# Designing a minibinder against a radical SAM protein

The target is a radical SAM protein, or possibly one domain of it. Its site centres on a loop running from Glu9 to Pro17, together with Asp65, Ile66, His68, Lys138 and a strand carrying Val146 and Asn147.

Target sequence: MLIKGVTDEDFVNYRVPSMFIATNECTFKCDHDAGEAVCQNSSLPKMKTYNVKIDDLVKRYLSNDITHAVVFGGLEPFDQYIDIYDFISVLRYQYECLDPVVIYTGYNKNEIDGKISFMASMPNIIVKFGRFIPGHEKHFDEVLGVNLASDNQYAEQIS

The 65-residue binder meets this site mainly through two helices.

Starting binder: FEKVIVFFPEDTPPSEKKKILRVLAKILEQLGGDPGLTPEEVVERFLNYVEFLQKFYPFEVELIN

Predicted complex (target, then binder):
């Protein structure tokens, strides 16, 4: 799968110590609407892309006894949902690991209903919905145990 | 707080002590670098991660002003 990078031990995005995987794909046209600075990840598209084997990422995760969850973020994880599905499938069924998988998306739930239903066939998945909206207040999300940057964003256990 | 004191059981391997100390420092670095967190929120988040890690590693912490 194509990624921007991995943080082996992330303590920012979930209440459980996590491996954070920054995904590479995004269909949003941030540049088109308001110039370069509107997207929270404005520097991330310019970073080097890595093609990594899903099995190697899963093994890297499992080799670390500090982390007990996986978090997908970066550009737009649901623009690579087949790769994320395959990652979770390897984790759940090849390695029999039920650790939480958290997926940060800029989509609203109603925009990706079919993908959510497909993903929810696998256990213990959390999704954070909603785009960052400048000027909205931050709020604490009890599912993630962290503050989200705008009050339209929320997380839900989908399975 | 200005300092964290970590207490380990007497028979804790040196490599495990180093690992836990590195992890606790990384937690503080990542939380302290988040401009969206107040100092009180940093303490709360840090202690929540300590509580999680204590399920797997026998150590104690003390926060010093």
């Amino acid at each position: 799968m194509l990624i921007k990078g991995v943080t082996d031990e992330d303590f920012v995005n979930y209440r459980v110590p996590s491996m954070f995987i920054a995904t590479n794909e995004c269909t949003f046209k941030c540049d088109h609407d308001a110039g370069e600075a509107v997207c929270q990840n404005s520097s991330l598209p310019k970073m080097k892309t890595y093609n990594v084997k899903i099995d190697d990422l899963v093994k890297r995760y499992l080799s670390n006894d500090i982390t007990h969850a996986v978090v997908f973020g970066g550009l737009e994880p649901f623009d690579q949902y087949i790769d994320i599905y395959d990652f979770i499938s390897v984790l759940r069924y090849q390695y029999e690991c039920l650790d939480p998988v958290v997926i940060y998306t800029g989509y609203n739930k109603n925009e990706i209903d079919g993908k959510i239903s497909f993903m929810a066939s696998m256990p213990n998945i959390i999704v954070k919905f909603g785009r960052f909206i400048p000027g909205h207040e931050k709020h604490f999300d009890e599912v993630l145990g962290v503050n989200l940057a705008s009050d339209n964003q929320y997380a839900e256990q989908i399975s | 707080f200005e300092k964290v004191i970590v207490f380990f059981p007497e028979d804790t391997p040196p490599s495990e002590k180093k690992k836990i100390l590195r992890v606790l420092a990384k937690i503080l670095e990542q939380l302290g670098g988040d401009p969206g967190l107040t100092p009180e929120e940093v303490v709360e988040r840090f202690l929540n991660y300590v509580e999680f890690l204590q399920k797997f590693y026998p150590f104690e912490v003390e926060l010093i002003n």

Every structure and binding outcome here is computed, not measured. Each mutant is made from, and compared with, the best binder so far, called the template.

## 1. Arg22Met + Glu41Asp + Arg45Phe

Arg22, on the first helix, grazes target Glu9. On the second, Glu41 bonds to target Lys138 and Asn147, while Arg45 hydrogen-bonds to target Phe11's backbone and rests on Val146. Might this mutant be expected to bind more poorly?

Result: Yes, much poorer binding is expected. Met22 makes no lasting contact, Asp41 only brushes target Asn147, and Phe45 moves to target Phe140. Losing the polar anchors probably hurts.

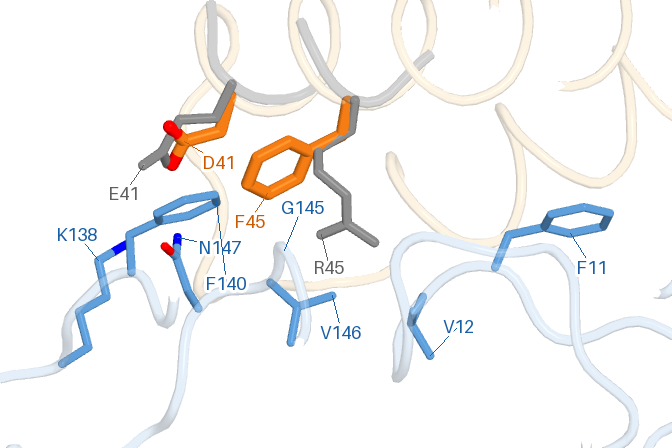
Arg45Phe and Glu41Asp near target Phe11, Lys138, Phe140 and Asn147, with old side chains gray, new ones orange and target residues blue. The close-ups each come from a single predicted structure, whose polar contacts are dashed; the discussion ignores those that don't recur across predictions.

## 2. Gln30Phe + Tyr49Trp + Leu53Trp

Gln30 hydrogen-bonds to the target backbone at Glu9 and Phe11. Tyr49 does so at Phe11 and Tyr14 and covers Arg15 to Pro17, while Leu53 grazes target Ile66. Can you tell whether binding improves or worsens?

Result: Predicted binding worsens greatly. No reliable pose emerges, perhaps because three large rings crowd the interface.

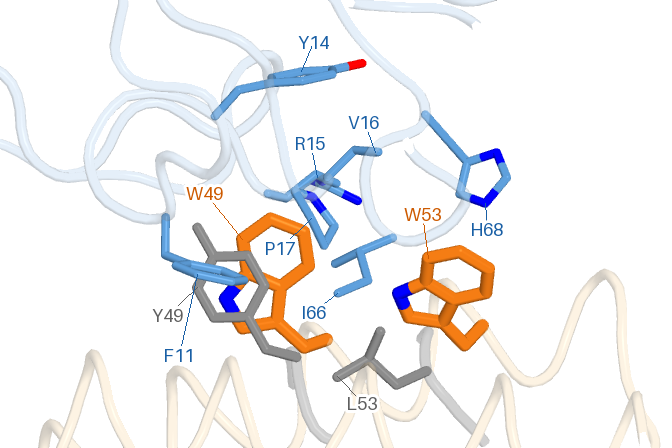
Tyr49Trp and Leu53Trp near target Phe11, Pro17 and Ile66.

## 3. Gly36Gln + Phe52Tyr + Tyr57Asn

Gly36's backbone bonds to target Lys138, and Phe52 lies on target Val16, Pro17 and His68. Tyr57 hydrogen-bonds to target Asp65 and rests on Ile66. Can this mutant out-bind the template?

Result: No, it is predicted to fall short. Gln36 keeps its bond and Tyr52 adds one to target His68, but Asn57 loses contact, the likeliest cost.

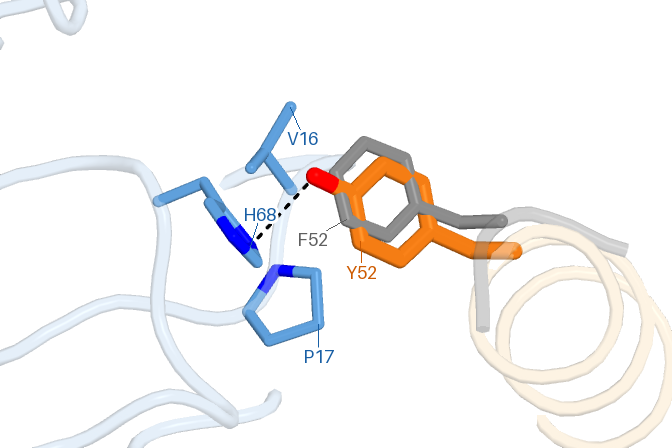
Phe52Tyr beside target Val16, Pro17 and His68.

## 4. Lys3Glu + Tyr49His

Lys3 sits on a strand with no lasting target contact, whereas Tyr49 spans the target's central loop. Should we expect weaker binding?

Result: No, it is predicted to bind better and becomes the template. Glu3 stays out of contact. His49 keeps the bond to target Phe11's backbone and packs on Phe11 and Pro17, while binder Leu31 and Arg45 now engage target Val12. The smaller polar ring may let the loop settle closer, though neither mutation is tested alone.

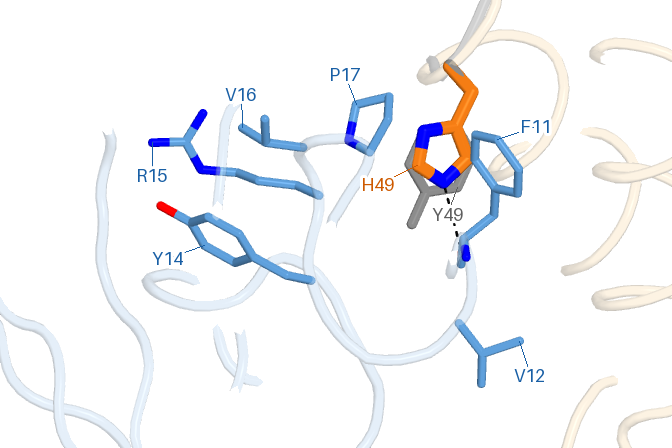
Tyr49His along the target loop from Phe11 to Pro17.

## 5. Leu31Ile + Glu41Asp + Phe52Val

Leu31 rests on target Val12, Glu41 holds target Lys138 and Asn147, and Phe52 covers target Val16, Pro17 and His68. Does this combination help or harm binding?

Result: It does great harm in the model. Ile31 and Asp41 scarcely touch the target, and Val52 keeps only target Pro17. All three seem to lack reach.

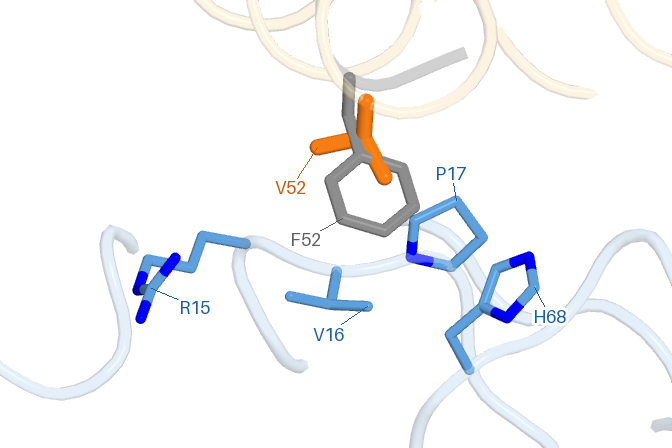
Phe52Val near target Val16, Pro17 and His68.

## 6. Lys26Arg + Leu31His

Lys26 forms a salt bridge with target Glu9 and leans on Phe11, while Leu31 meets target Val12. Can this pair beat the template?

Result: No, it is predicted to fall far short. Arg26 keeps the bridge and His31 bonds to target Phe11's backbone. However, binder Arg45 loses its bond there and Glu41 loses both partners, so His31 may be displacing a better network.

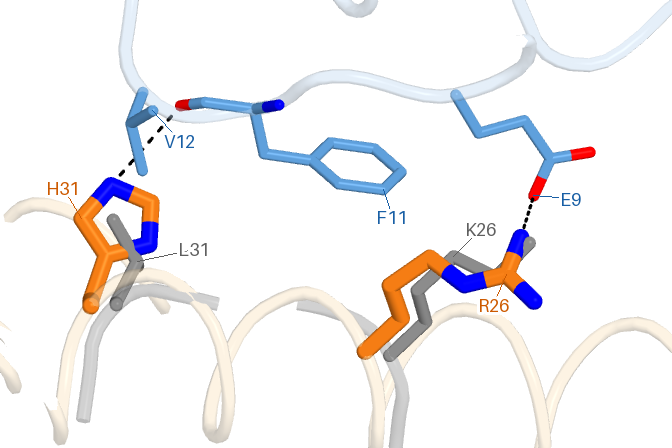
Leu31His and Lys26Arg beside target Glu9, Phe11 and Val12.

## 7. Lys26Asn + Ile27Tyr + His49Leu

Lys26, Ile27 and His49 all pack around target Phe11. Lys26 also pairs with target Glu9, and His49 bonds to the loop's backbone. Might binding suffer?

Result: Yes, much weaker binding is expected, with no dependable pose. Asparagine lacks the charge, leucine cannot make the side-chain hydrogen bond, and tyrosine may be too bulky.

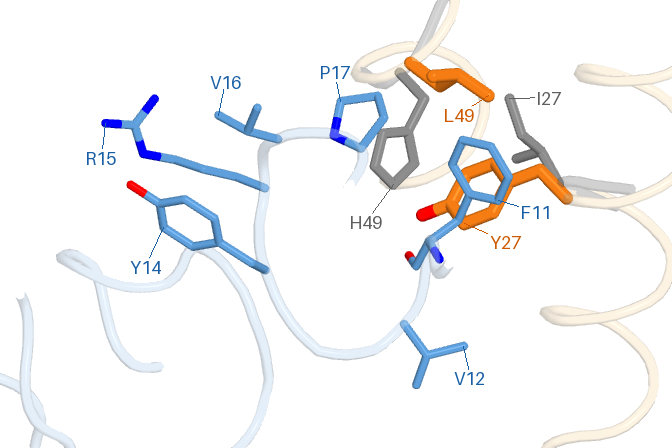
His49Leu and Ile27Tyr, overlaid on the template's pose, near target Phe11 and Pro17.

## 8. Leu24Ala + Val43Glu + Tyr57Phe

Leu24 and Val43 make no lasting target contact. Tyr57, just past the second helix, hydrogen-bonds to target Asp65 and rests on Ile66. Is binding improved or worsened?

Result: It improves in the prediction, making this the new template. Ala24 and Glu43 remain out of contact, while Phe57 packs on target Asp65 and Ile66. Binder Arg45 and His49 gain packing on target Val12 and Arg15, respectively. The ring at 57 seems to matter more than its hydroxyl, although the other mutations may contribute.

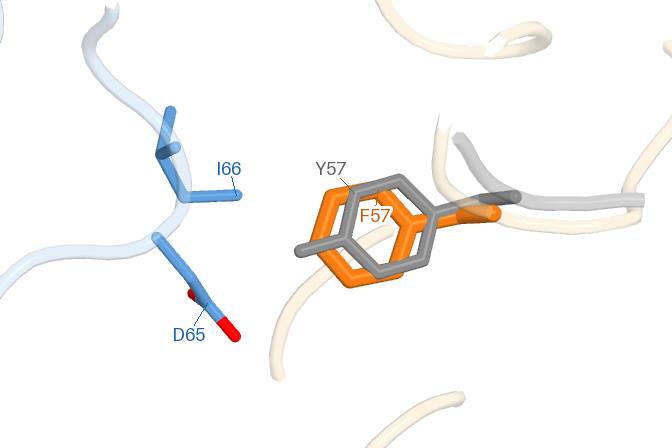
Tyr57Phe beside target Asp65 and Ile66.

## 9. Lys19Ile + Phe56Ile

Lys19 forms a salt bridge with target Asp65 and lies against Ile66. Phe56 rests on target His68. Can this mutant bind more tightly than the template?

Result: No, its predicted binding is far weaker. Ile56 still meets target His68, but Ile19 only skims target Ile66. The missing charge pair is a likely cause.

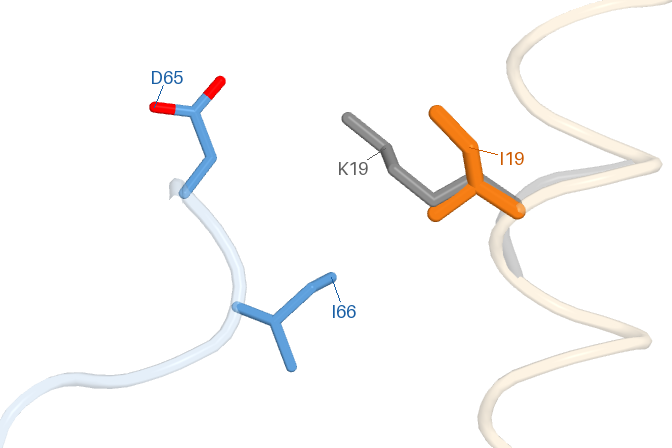
Lys19Ile near target Asp65 and Ile66.

## 10. Asp34Asn + Glu41Val + Phe56Leu

Asp34, in the loop between the helices, brushes target Val12. Glu41 holds target Lys138 and Asn147, and Phe56 meets target His68. Would you expect poorer binding?

Result: Yes, it should be much poorer. Asn34 and Leu56 keep the old contacts, which points toward Val41, unable to form either polar bond.

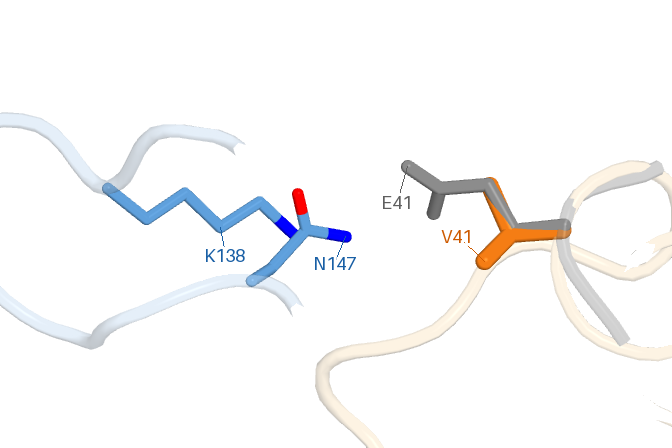
Glu41Val near target Lys138 and Asn147.

## 11. Leu31Ala + Glu41Arg + Leu53Asp

Leu31 packs on target Val12 and Leu53 now on target Pro17, while Glu41 pairs with target Lys138. Which way does binding move?

Result: Predicted binding drops sharply, and no pose is trustworthy. Arg41 would face a like charge, and the other mutations remove hydrophobic packing.

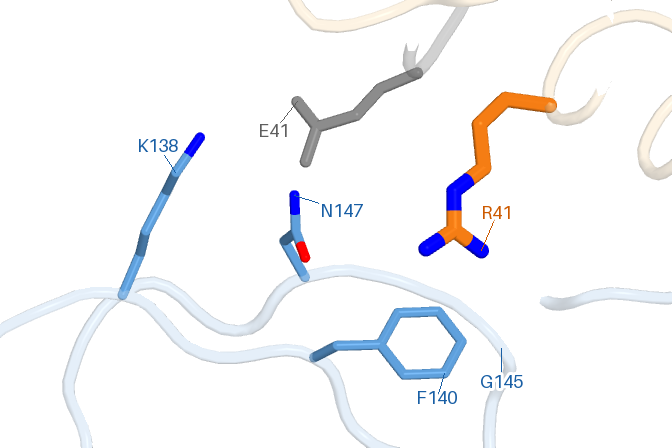
Glu41Arg, overlaid on the template's pose, near target Lys138 and Asn147.

## 12. Leu31Tyr + Asp34Asn + Phe52Ala

Leu31 and, faintly, Asp34 touch target Val12. Phe52 covers target Val16, Pro17 and His68. Can this mutant outdo the template?

Result: No, it trails far behind in the model. Asn34 loses contact and Ala52 nearly does. Tyr31 bonds to target Phe11's backbone, while binder Arg45 gives up its loop bonds for target Gly145 and Asn147. Both the lost ring and this rearrangement may be costly.

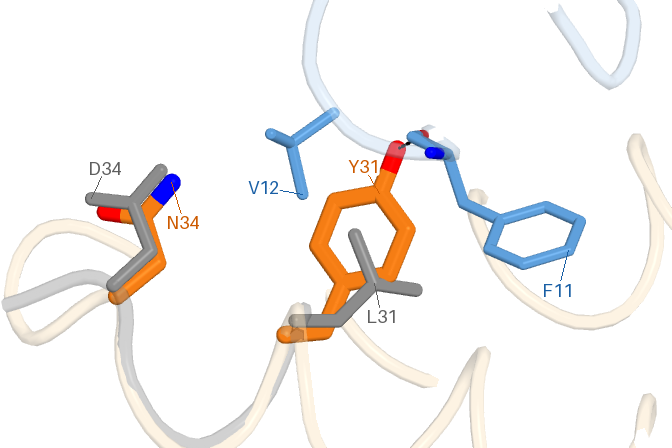
Leu31Tyr and Asp34Asn near target Phe11 and Val12.

## 13. Ile20Met + Gly33Ala

Ile20 and Gly33 belong to the first helix, and neither holds a target contact. Might this mutant bind more poorly?

Result: No, predicted binding is similar, and the template stays. Met20 just reaches target Ile66 and Ala33 makes no lasting contact, so the interface hardly changes.

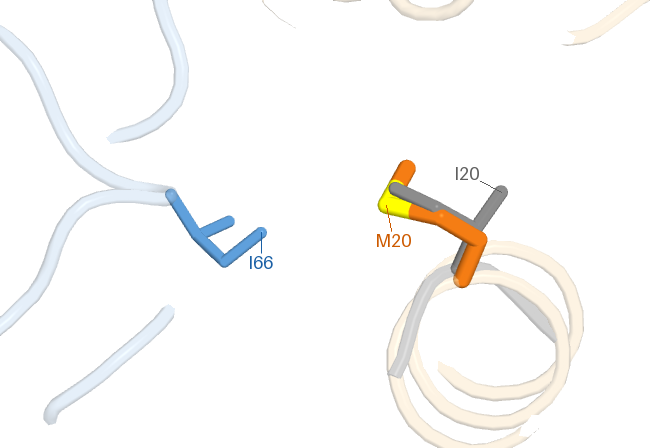
Ile20Met near target Ile66.

## 14. Lys19Leu + Gln30Asn + His49Phe

Lys19 pairs with target Asp65. Gln30 bonds to the target backbone at Glu9 and Phe11, and His49 at Phe11. Can you tell whether binding gains or loses?

Result: It is predicted to lose heavily. All three new residues pack against the target, but Leu19 forfeits the salt bridge, and Asn30 and Phe49 each drop a backbone bond. Packing apparently cannot replace these polar links.

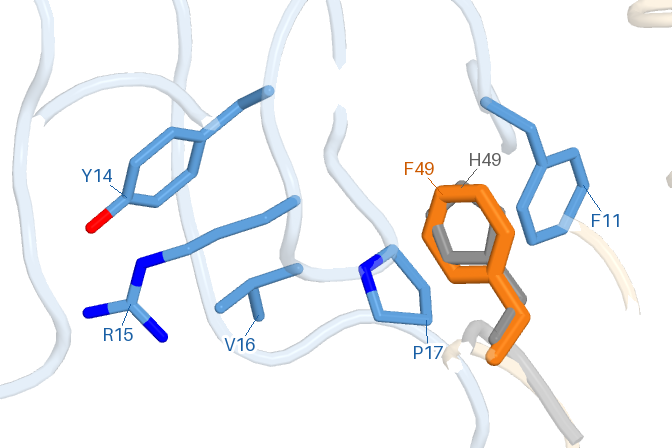
His49Phe beside target Phe11, Arg15, Val16 and Pro17.

## 15. Leu37Tyr + Glu41Asp + Leu53Phe

Leu37 grazes target Asn147, Glu41 bonds to target Asn147 and Lys138, and Leu53 rests on target Pro17. Can this mutant out-bind the template?

Result: No, it is expected to bind far less well. Tyr37 brushes target Val12, Asp41 keeps only the salt bridge, and Phe53 spreads onto target Phe11 and Ile66. Binder Arg45, His49 and Phe57 each lose some packing, suggesting that the added bulk unseats them.

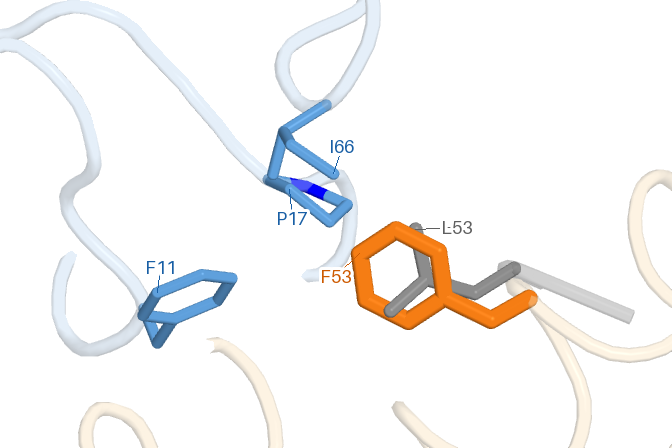
Leu53Phe among target Phe11, Pro17 and Ile66.

## 16. Leu31Ala + Phe52Ala + Leu53Arg

Leu31 meets target Val12, while Phe52 and Leu53 share the patch around target Pro17. Is weaker binding likely?

Result: Yes, far weaker binding is predicted, without a credible pose. Removing three hydrophobic contacts and placing a charge at that patch could explain it.

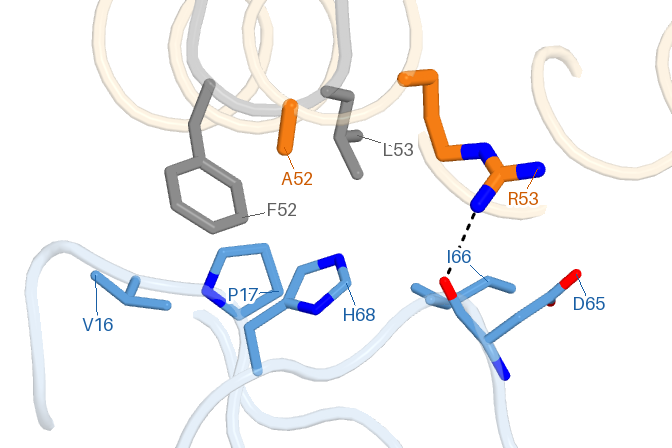
Phe52Ala and Leu53Arg near target Val16, Pro17, Ile66 and His68.

## 17. Val23Ile + Gln30Met + Leu31Phe

Val23 packs on target Phe11 and Ile66, Gln30 bonds to the target loop's backbone, and Leu31 meets target Val12. Does binding get better or worse?

Result: It gets much worse in the model, which finds no convincing pose. Methionine cannot replace glutamine's hydrogen bonds, and its enlarged neighbours may crowd the loop.

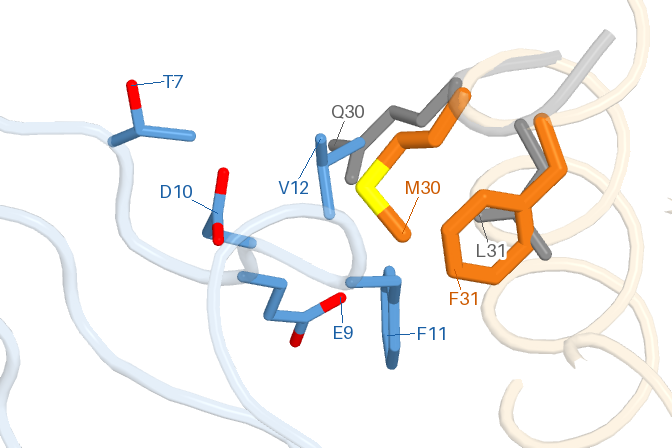
Gln30Met and Leu31Phe, overlaid on the template's pose, near target Glu9, Phe11 and Val12.

## 18. Ile27Leu + Glu41Asp + Phe52Leu

Ile27 rests on target Phe11, Glu41 links target Lys138 and Asn147, and Phe52 covers target Val16, Pro17 and His68. Can this mutant surpass the template?

Result: No, it is predicted to fall far short. Leu27 keeps its contact, but Asp41 disengages and Leu52 only skims the target loop. Even chemically similar replacements seem too short here.

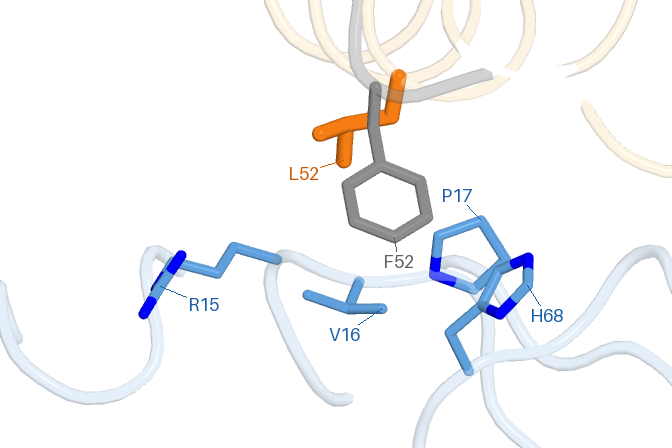
Phe52Leu near target Val16, Pro17 and His68.

## 19. Gln30Glu + Arg45Phe

Gln30 bonds to the target backbone at Glu9 and Phe11. Arg45 does so at Phe11 and Val12, and packs on target Val12 and Val146. Might binding be poorer?

Result: Yes, much poorer binding is expected. Glu30 sits near the like-charged target Asp10, binder Lys26 loses its salt bridge, and Phe45 meets only target Phe140. Repulsion and lost bonds probably combine.

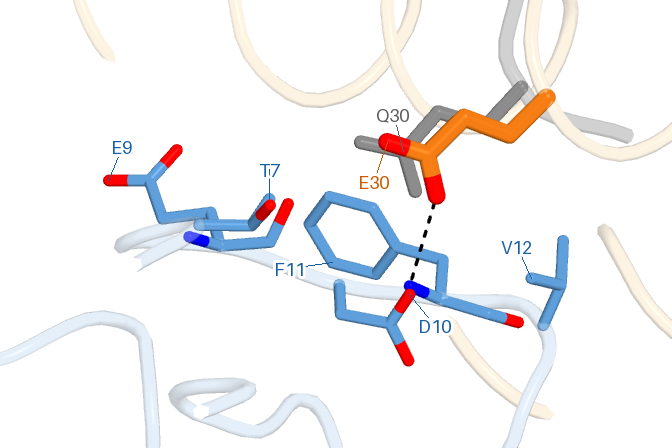
Gln30Glu near target Glu9, Asp10 and Phe11.

## What the target wants

The best design is mutant 8, which carries Lys3Glu + Leu24Ala + Val43Glu + Tyr49His + Tyr57Phe. It has a confidently modelled interface and is predicted to bind better than the start.

Final binder: FEEVIVFFPEDTPPSEKKKILRVAAKILEQLGGDPGLTPEEVEERFLNHVEFLQKFFPFEVELIN

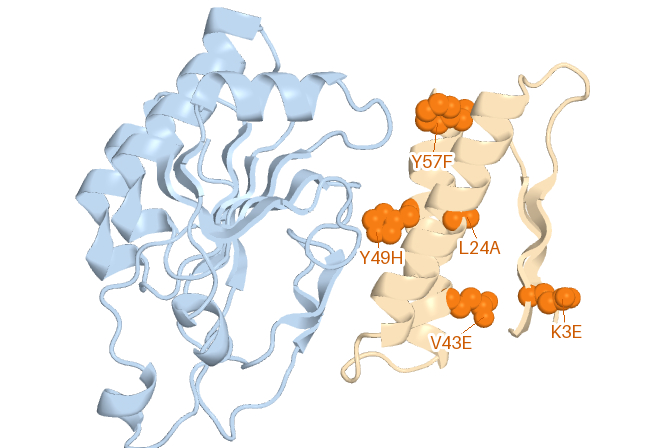
The final complex, with the target pale blue, the binder pale orange and side chains that differ from the start as orange spheres.

Because the mutations come in groups, each position's role is an inference. The predictions favor a binder that surrounds target Phe11 with Val23, Lys26 and Ile27, and hydrogen-bonds to that loop's backbone through Gln30, Arg45 and the compact His49. Around this core they favor three charge pairs: binder Lys19 with target Asp65, Lys26 with target Glu9, and a full-length Glu41 with target Lys138.

They also favor leucines at binder positions 31 and 53, against target Val12 and Pro17, and aromatic rings at 52, 56 and 57, over target Val16, Pro17, Ile66 and His68. They disfavor shrinking positions 41 and 52, adding bulk at 31 or 53, placing an acid beside target Asp10, and trading polar anchors for hydrophobic side chains.